Mutations in a nanobody designed against a probable nicotinate-nucleotide adenylyltransferase

Target, a probable nicotinate-nucleotide adenylyltransferase from Bacteria candidate phyla: MRPGATIPSSPTPWMSGGRRQRSAWKELKNRLGIIGGAFDPIHNGHLIIGQFVLEELKLDQIIFIPALNPPHKKPTTPYELRYEMTALAIQGNPKFIISDIEREISGITYTKVVIESLIQKKPGEYNLIIGADQYLEIDTWYEPEAIFKLVKVIVVPRPGYELTPELPFYQQIIRVNAPLIDISSTRIRELVKQGRSIRYLVPPPVAEYIEKKKLYQ

Starting nanobody: QVQLQESGGGLVQAGDSLRLSCAASGRIFSNSDFGWFRQAPGKEREFVAASRQLNYYADSVKGRFTISRNNAKNTVYLQMNSLKPEDTAVYYCVARRLYFDEERGRTVEEEYWGQGTQVTVSS

Predicted complex (target, then binder):
């Protein structure tokens, strides 16, 4: 044990019936994760990261938020189709929910504005989950200092992206060592155009939806 | 070593106010969420208030209790107004610190508890 390290020692004094106590913070509920993106399409990389962070940080739910009017890259697939694919992907997991909150925002759907809208509708502890690639661009976001005051910012690894202590906001992010997963929506769209299988890259209902709607051809 | 230390408890009359303090080490105070929990004799420990990005309160104390911080003093407070006999309990300050452990390559959640301070509200 390192000198000066603190280990939670004994549980609080216990006045009732000998039951084991869980972490006090786990019982507070409304510990929420946020995963935003174009989801064009959503894929198993998003789901695996969501599940890993959910468990590592003992979150109650992960909220998937399809982008409506993002500030930089506008998806070519209509919002309604991307929303439906996202809903299909998370079906059957009671810890994963989808939100259409961006429909309530006029103009560009900046992350800071999306977060404010979420908090207004449902107070809670919010954890914004982003990849290392997104974090490296965070000082170009709209009002990034305000984002860090509103939510915890969780950074997961991405292939080819290294973090160093000199990066902006480094002392304020929370790193989670999720599996390094090299799945991307861009490659999925390319595979479909080539007539190649996307089996195991997306959930089966998403693959069926892509085929039925003739997306990415 | 002591990481959180409560003070300010005591015996008061119903309707009185009392302010609890929780002094934290600088390492714990930084990047931590704070909360207050209480335990009455013969009852389970219950949530009272938390200071995270936002402040949260149990329904039983909402509107009467206020959690706050003084960053210059590394101290968290619980202002308790309009005290009732059912507020009688040992009050605990708790901190949750979440950080990346470089040696383990994983995220660690640490939970620290003070020793508690007795609050007694007589009718």
């Amino acid at each position: 044990m390192r000198p000066g390290a603190t280990i939670p020692s004994s549980p609080t004094p216990w006045m009732s019936g000998g039951r084991r106590q869980r972490s006090a913070w786990k019982e507070l509920k409304n510990r929420l994760g946020i995963i935003g993106g174009a989801f064009d399409p959503i894929h198993n990389g998003h789901l695996i990261i969501g599940q890993f962070v959910l468990e590592e940080l003992k979150l109650d739910q992960i909220i998937f938020i399809p982008a409506l009017n993002p500030p930089h890259k506008k998806p070519t697939t209509p919002y309604e189709l991307r929303y439906e694919m996202t809903a299909l992907a998370i079906q059957g997991n009671p810890k994963f929910i989808i939100s259409d909150i961006e429909r309530e925002i006029s103009g560009i759907t900046y992350t800071k504005v999306v977060i404010e809208s979420l908090i207004q509708k449902k107070p809670g502890e919010y954890n914004l989950i982003i990849g290392a690639d997104q974090y490296l661009e965070i000082d170009t976001w709209y009002e990034p200092e305000a984002i860090f005051k509103l939510v915890k910012v969780i950074v997961v690894p991405r292939p080819g992206y290294e973090l160093t202590p000199e990066l902006p906001f480094y002392q304020q992010i929370i790193r989670v060592n999720a599996p390094l997963i090299d799945i991307s929506s861009t490659r999925i769209r390319e595979l479909v155009k080539q007539g190649r299988s996307i089996r195991y890259l997306v959930p089966p209902p998403v693959a069926e939806y892509i085929e039925k709607k003739k997306l990415y051809q | 070593q002591v990481q959180l230390q409560e003070s300010g408890g005591g015996l008061v009359q119903a309707g009185d106010s009392l302010r609890l303090s929780c002094a934290a080490s600088g390492r714990i105070f930084s990047n931590s969420d704070f909360g207050w929990f209480r335990q009455a004799p013969g009852k389970e420990r219950e949530f009272v208030a938390a200071s995270r990005q936002l402040n949260y309160y149990a329904d039983s104390v909402k509107g009467r209790f206020t959690i706050s911080r003084n960053n210059a003093k590394n101290t968290v407070y619980l202002q308790m107004n309009s005290l009732k006999p059912e507020d009688t309990a040992v009050y605990y300050c708790v901190a949750r610190r979440l950080y990346f452990d470089e040696e383990r390559g994983r995220t660690v959640e640490e939970e620290y508890w003070g020793q508690g301070t007795q609050v007694t509200v007589s009718s």

All structures and binding outcomes here are computed predictions, not experimental measurements. Residues are numbered sequentially along each chain, not by an antibody scheme.

The site centers on target W25, which is surrounded by binder D33, A50, R52, V94, R96 and E111. CDR2 reaches target G124, E125 and L150 to K152, while CDR3 extends to target E56, L57 and I174 to N177. Each mutant is made from, and compared with, the running best, initially the starting nanobody.

1. S30D+R97T+L98I is a better predicted binder and becomes the running best. In CDR3, I98 keeps leucine's contact with target I174 but not with L57, and position 97 still has no steady partner. D30 in CDR1 grazes target Q172. As the binder shifts, its N31 backbone gains a hydrogen bond to target K152 and its L54 meets target P123. No single mutation can be credited.

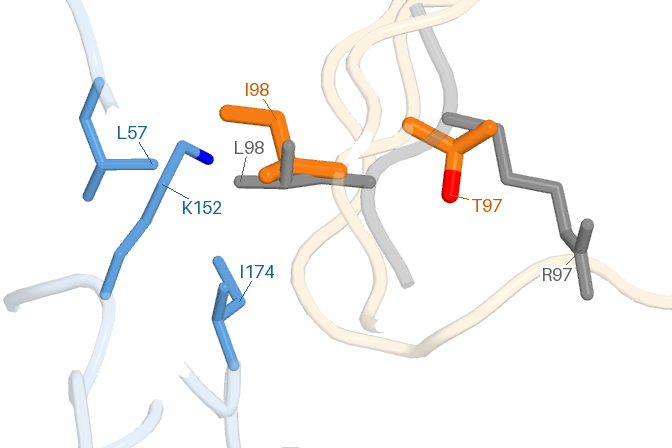
L98I and R97T with target L57, K152 and I174; old side chains are gray, new ones orange and target residues blue. These views use one predicted model apiece and draw its polar contacts as dashes; a bond that most other predictions lack is treated as absent in the text.

2. V94L+R96L+I98D is strongly disfavored by the calculation, which cannot place it reliably. In the running best, these CDR3 positions cover target W25 and I174, and R96 forms a salt bridge with target E125. Losing that bridge, or putting a carboxylate against a hydrophobic residue, may be responsible.

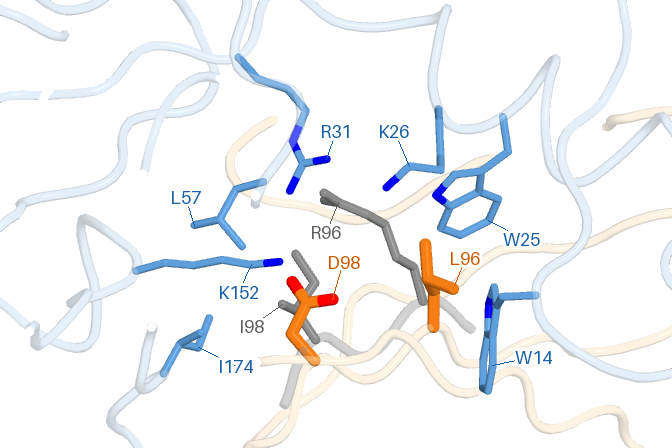
R96L and I98D with target W14, W25, K26, R31, L57, K152 and I174.

3. F100L leaves predicted binding about the same and is not kept. The CDR3 phenylalanine rests against target R175 and N177, whereas leucine reaches only R175. A smaller hydrophobic side chain appears to suffice.

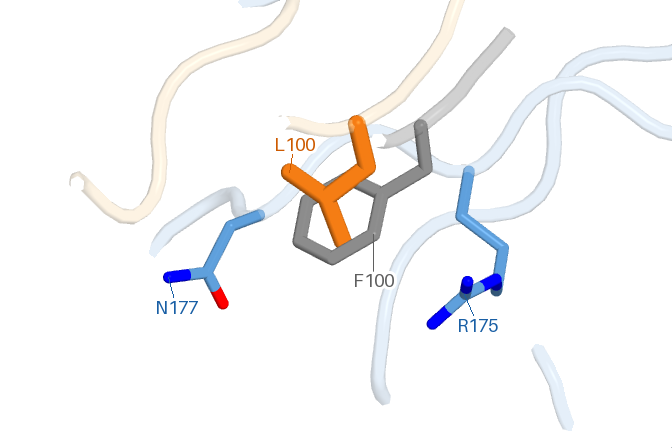
F100L with target R175 and N177.

4. F34L+L54F+F100E is a far poorer predicted binder, with no dependable model of the complex. Beforehand, F34 in CDR1 brushes target W25, L54 in CDR2 lies against target I119 and P123, and F100 covers target R175 and N177. Glutamate could pair with the arginine but gives up nonpolar surface, a possible cost that cannot be separated from the other mutations.

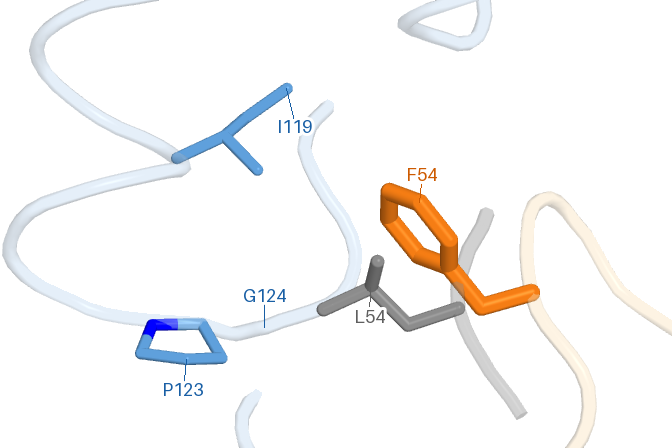
L54F with target I119, P123 and G124.

5. F29L+D30S+F100N is predicted to bind much more weakly, and its placement is uncertain. F29 and D30 in CDR1 only skim target Q171 and Q172, so suspicion falls on position 100. Leucine is tolerated there, while both mutants with polar replacements fare badly, suggesting a need for hydrophobic packing.

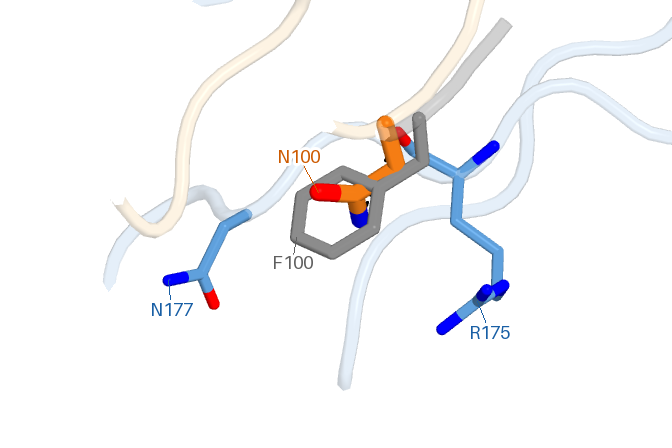
F100N with target R175 and N177.

6. R52V is predicted to bind much more tightly and becomes the running best. The CDR2 arginine lies against target W25 and L28 and forms a salt bridge with target E125; valine retains only packing against E125. The binder resettles, bringing its F47, A50 and Q53 against target E27, L28 and K149, respectively. A compact side chain probably allows a fit worth more than the lost charge pair.

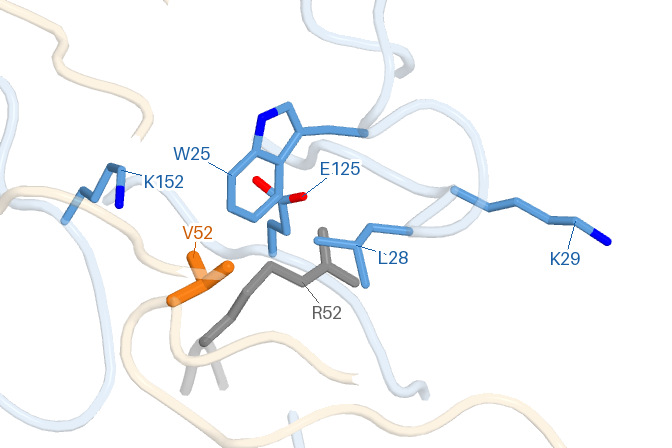
R52V with target W25, L28, K29, E125 and K152.

7. N31D+V94L is neither favored nor disfavored by the calculation and is not carried forward. D31 in CDR1 loses asparagine's hydrogen bond to the backbone of target Q172, and L94 in CDR3 touches target W25 more lightly than valine does. A new salt bridge from binder R45 to target E27 may help offset these losses.

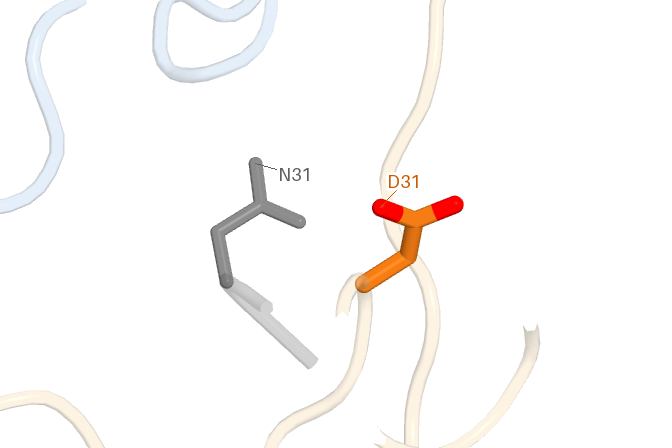
N31D, with the old binder laid onto the new pose and no target residue near enough to draw.

8. N55T+A95P is favored by the calculation and becomes the running best. Position 55 in CDR2 has no steady target contact, and position 95 in CDR3 only grazes target W25, both before and after, so their contacts do not explain the gain. Proline may restrain the base of CDR3. In the shifted complex, the neighboring V94 backbone hydrogen-bonds to target W25, and framework R45 engages target R22 and A24.

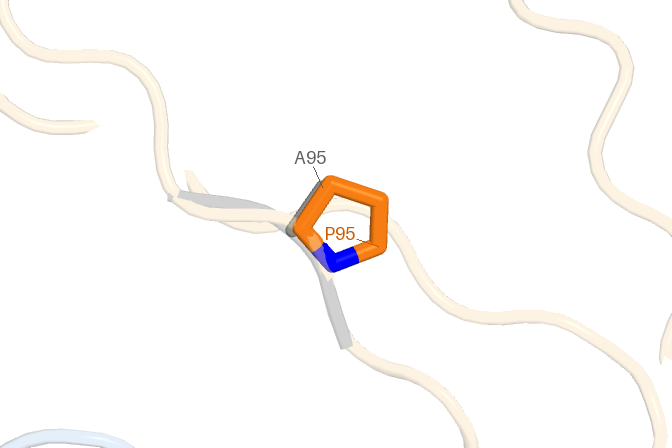
A95P, with the old binder superposed on the new pose and no target residue near enough to draw.

9. F100R+E110M is a poorer predicted binder. In CDR3, R100 puts a positive charge beside target R175 and no longer reaches target N177, while M110 gives up a salt bridge with target R2. Both changes plausibly worsen the match to these basic residues.

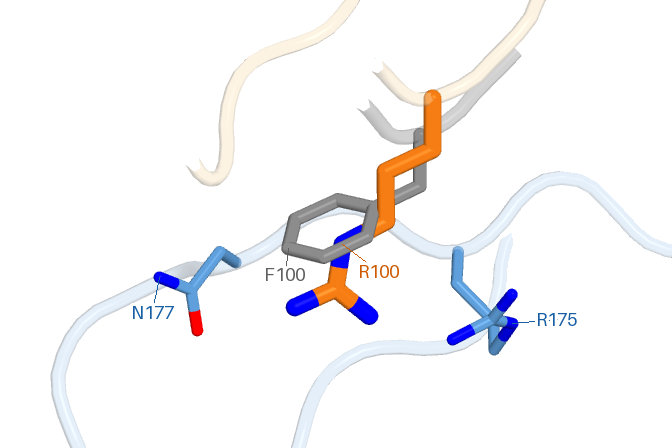
F100R with target R175 and N177.

10. Y56V+V94D+E102G is predicted to bind far more weakly. V56 in CDR2 loses tyrosine's hydrogen bond to the backbone of target G124 and its contact with target E125. In CDR3, G102 forfeits a salt bridge with target R175, and D94 keeps the backbone bond to target W25 but brings a charge near its ring. Burying that charge may be costly, though no mutation is isolated.

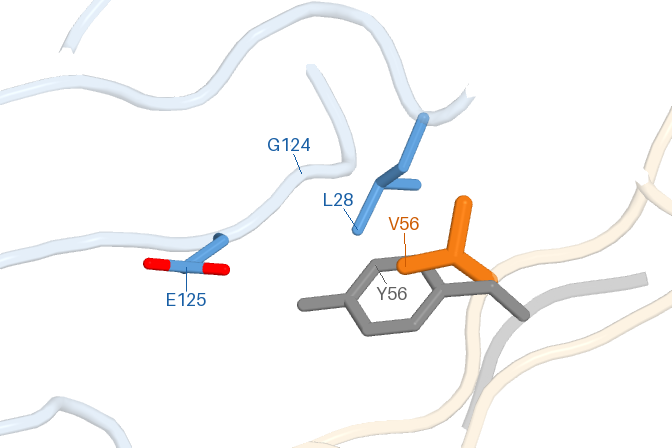
Y56V with target L28, G124 and E125.

11. L54P+E111H is heavily disfavored by the calculation. E111 in CDR3 hydrogen-bonds to target S23 and the backbone of target A24 and W25; histidine merely rests against W25. In CDR2, proline trades leucine's contacts with target I119 and L150 for P123 and G124. A carboxylate suits backbone amides well, so its loss is a likely cause, although proline may also distort CDR2.

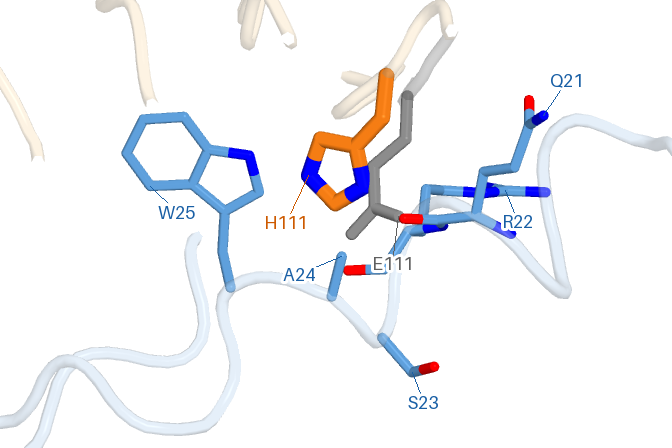
E111H with target Q21, R22, S23, A24 and W25.

12. G35Y is predicted to bind more weakly. The CDR1 glycine scarcely meets target W25, whereas tyrosine hydrogen-bonds to target R31 and E125. However, the binder moves, and its D33 and F37 lose their packing against target W25 and A24, respectively. The added bulk seems to cost more than the new bonds return.

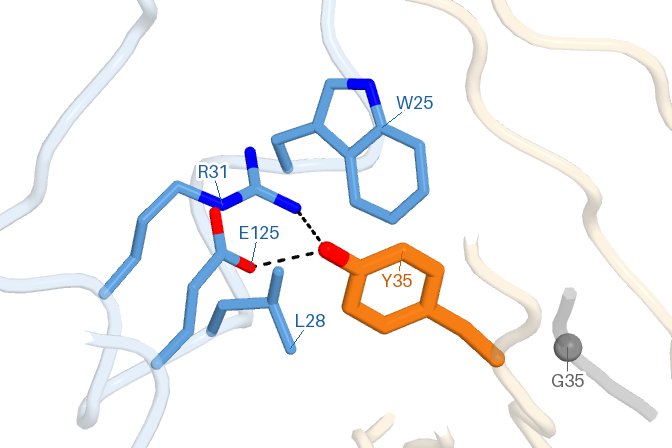
G35Y with target W25, L28, R31 and E125.

13. Q53W+Y56Q+G105Q is a much poorer predicted binder. In CDR2, W53 still covers target K149 to K152 but lacks glutamine's hydrogen bond to K152, and Q56 keeps only faint contact with target G124 and E125. Position 105 in CDR3 skims target N177 either way. The CDR2 changes are the likelier cause, through lost bonding or tryptophan's bulk.

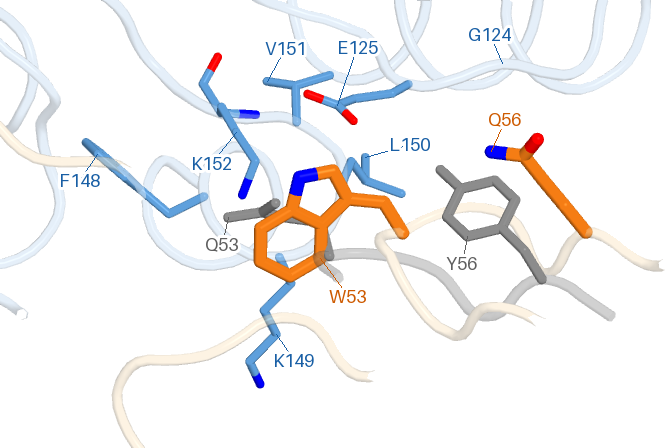
Q53W and Y56Q with target G124, E125 and F148 to K152.

14. L54A+T107I+Y112F is disfavored by the calculation. Alanine in CDR2 cannot maintain leucine's packing against target I119 and L150. In CDR3, I107 keeps the backbone bond to target E56 but has no hydroxyl for the backbone of target R175. A new contact between F112 and target P3 apparently does not compensate.

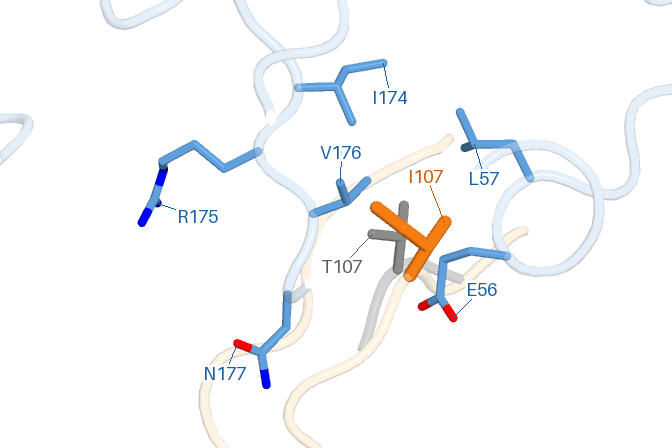
T107I with target E56, L57 and I174 to N177.

15. Y56T+R104D is predicted to bind about as tightly as the running best and is not kept. T56 loses tyrosine's contacts with target L28, G124 and E125, while position 104 in CDR3 has no steady partner in either form. A new salt bridge from binder E109 to target K26 may compensate. Tyrosine thus seems dispensable here, which points toward the accompanying mutations in mutants 10 and 13.

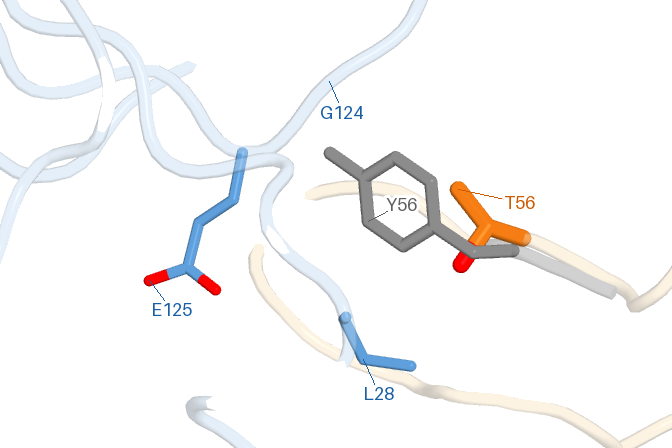
Y56T with target L28, G124 and E125.

The best design overall is mutant 8, which carries S30D+R52V+N55T+A95P+R97T+L98I. It is a far better predicted binder than the starting nanobody, and its interface is modelled with confidence.

Final nanobody: QVQLQESGGGLVQAGDSLRLSCAASGRIFDNSDFGWFRQAPGKEREFVAASVQLTYYADSVKGRFTISRNNAKNTVYLQMNSLKPEDTAVYYCVPRTIYFDEERGRTVEEEYWGQGTQVTVSS

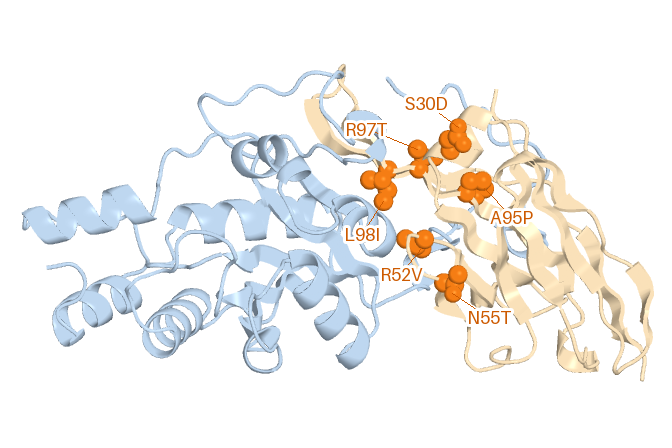
The final complex, with the target pale blue, the binder pale orange and side chains that differ from the start as orange spheres.

The predictions favor a binder that fits closely around target A24 and W25, using D33, F37, R45, A50, R96 and W113, with compact side chains at 35 and 52. The evidence for V52 and G35 is the clearest because each is tested alone: arginine at 52 and tyrosine at 35 are disfavored despite their extra polar bonds.

The combined mutants suggest, less firmly, keeping binder E111 for target S23 to W25, Q53 for target K152 and T107 for the backbone of target R175. They also favor hydrophobic side chains at binder 54, 98 and 100, with either phenylalanine or leucine at 100. The favored charges are complementary, with binder R96 facing target E125, and binder E102 and E110 facing target R175 and R2. The calculation argues against acidic residues at binder 94 or 98, polar or charged residues at 100, and added bulk at 35 or 52, beside target W25.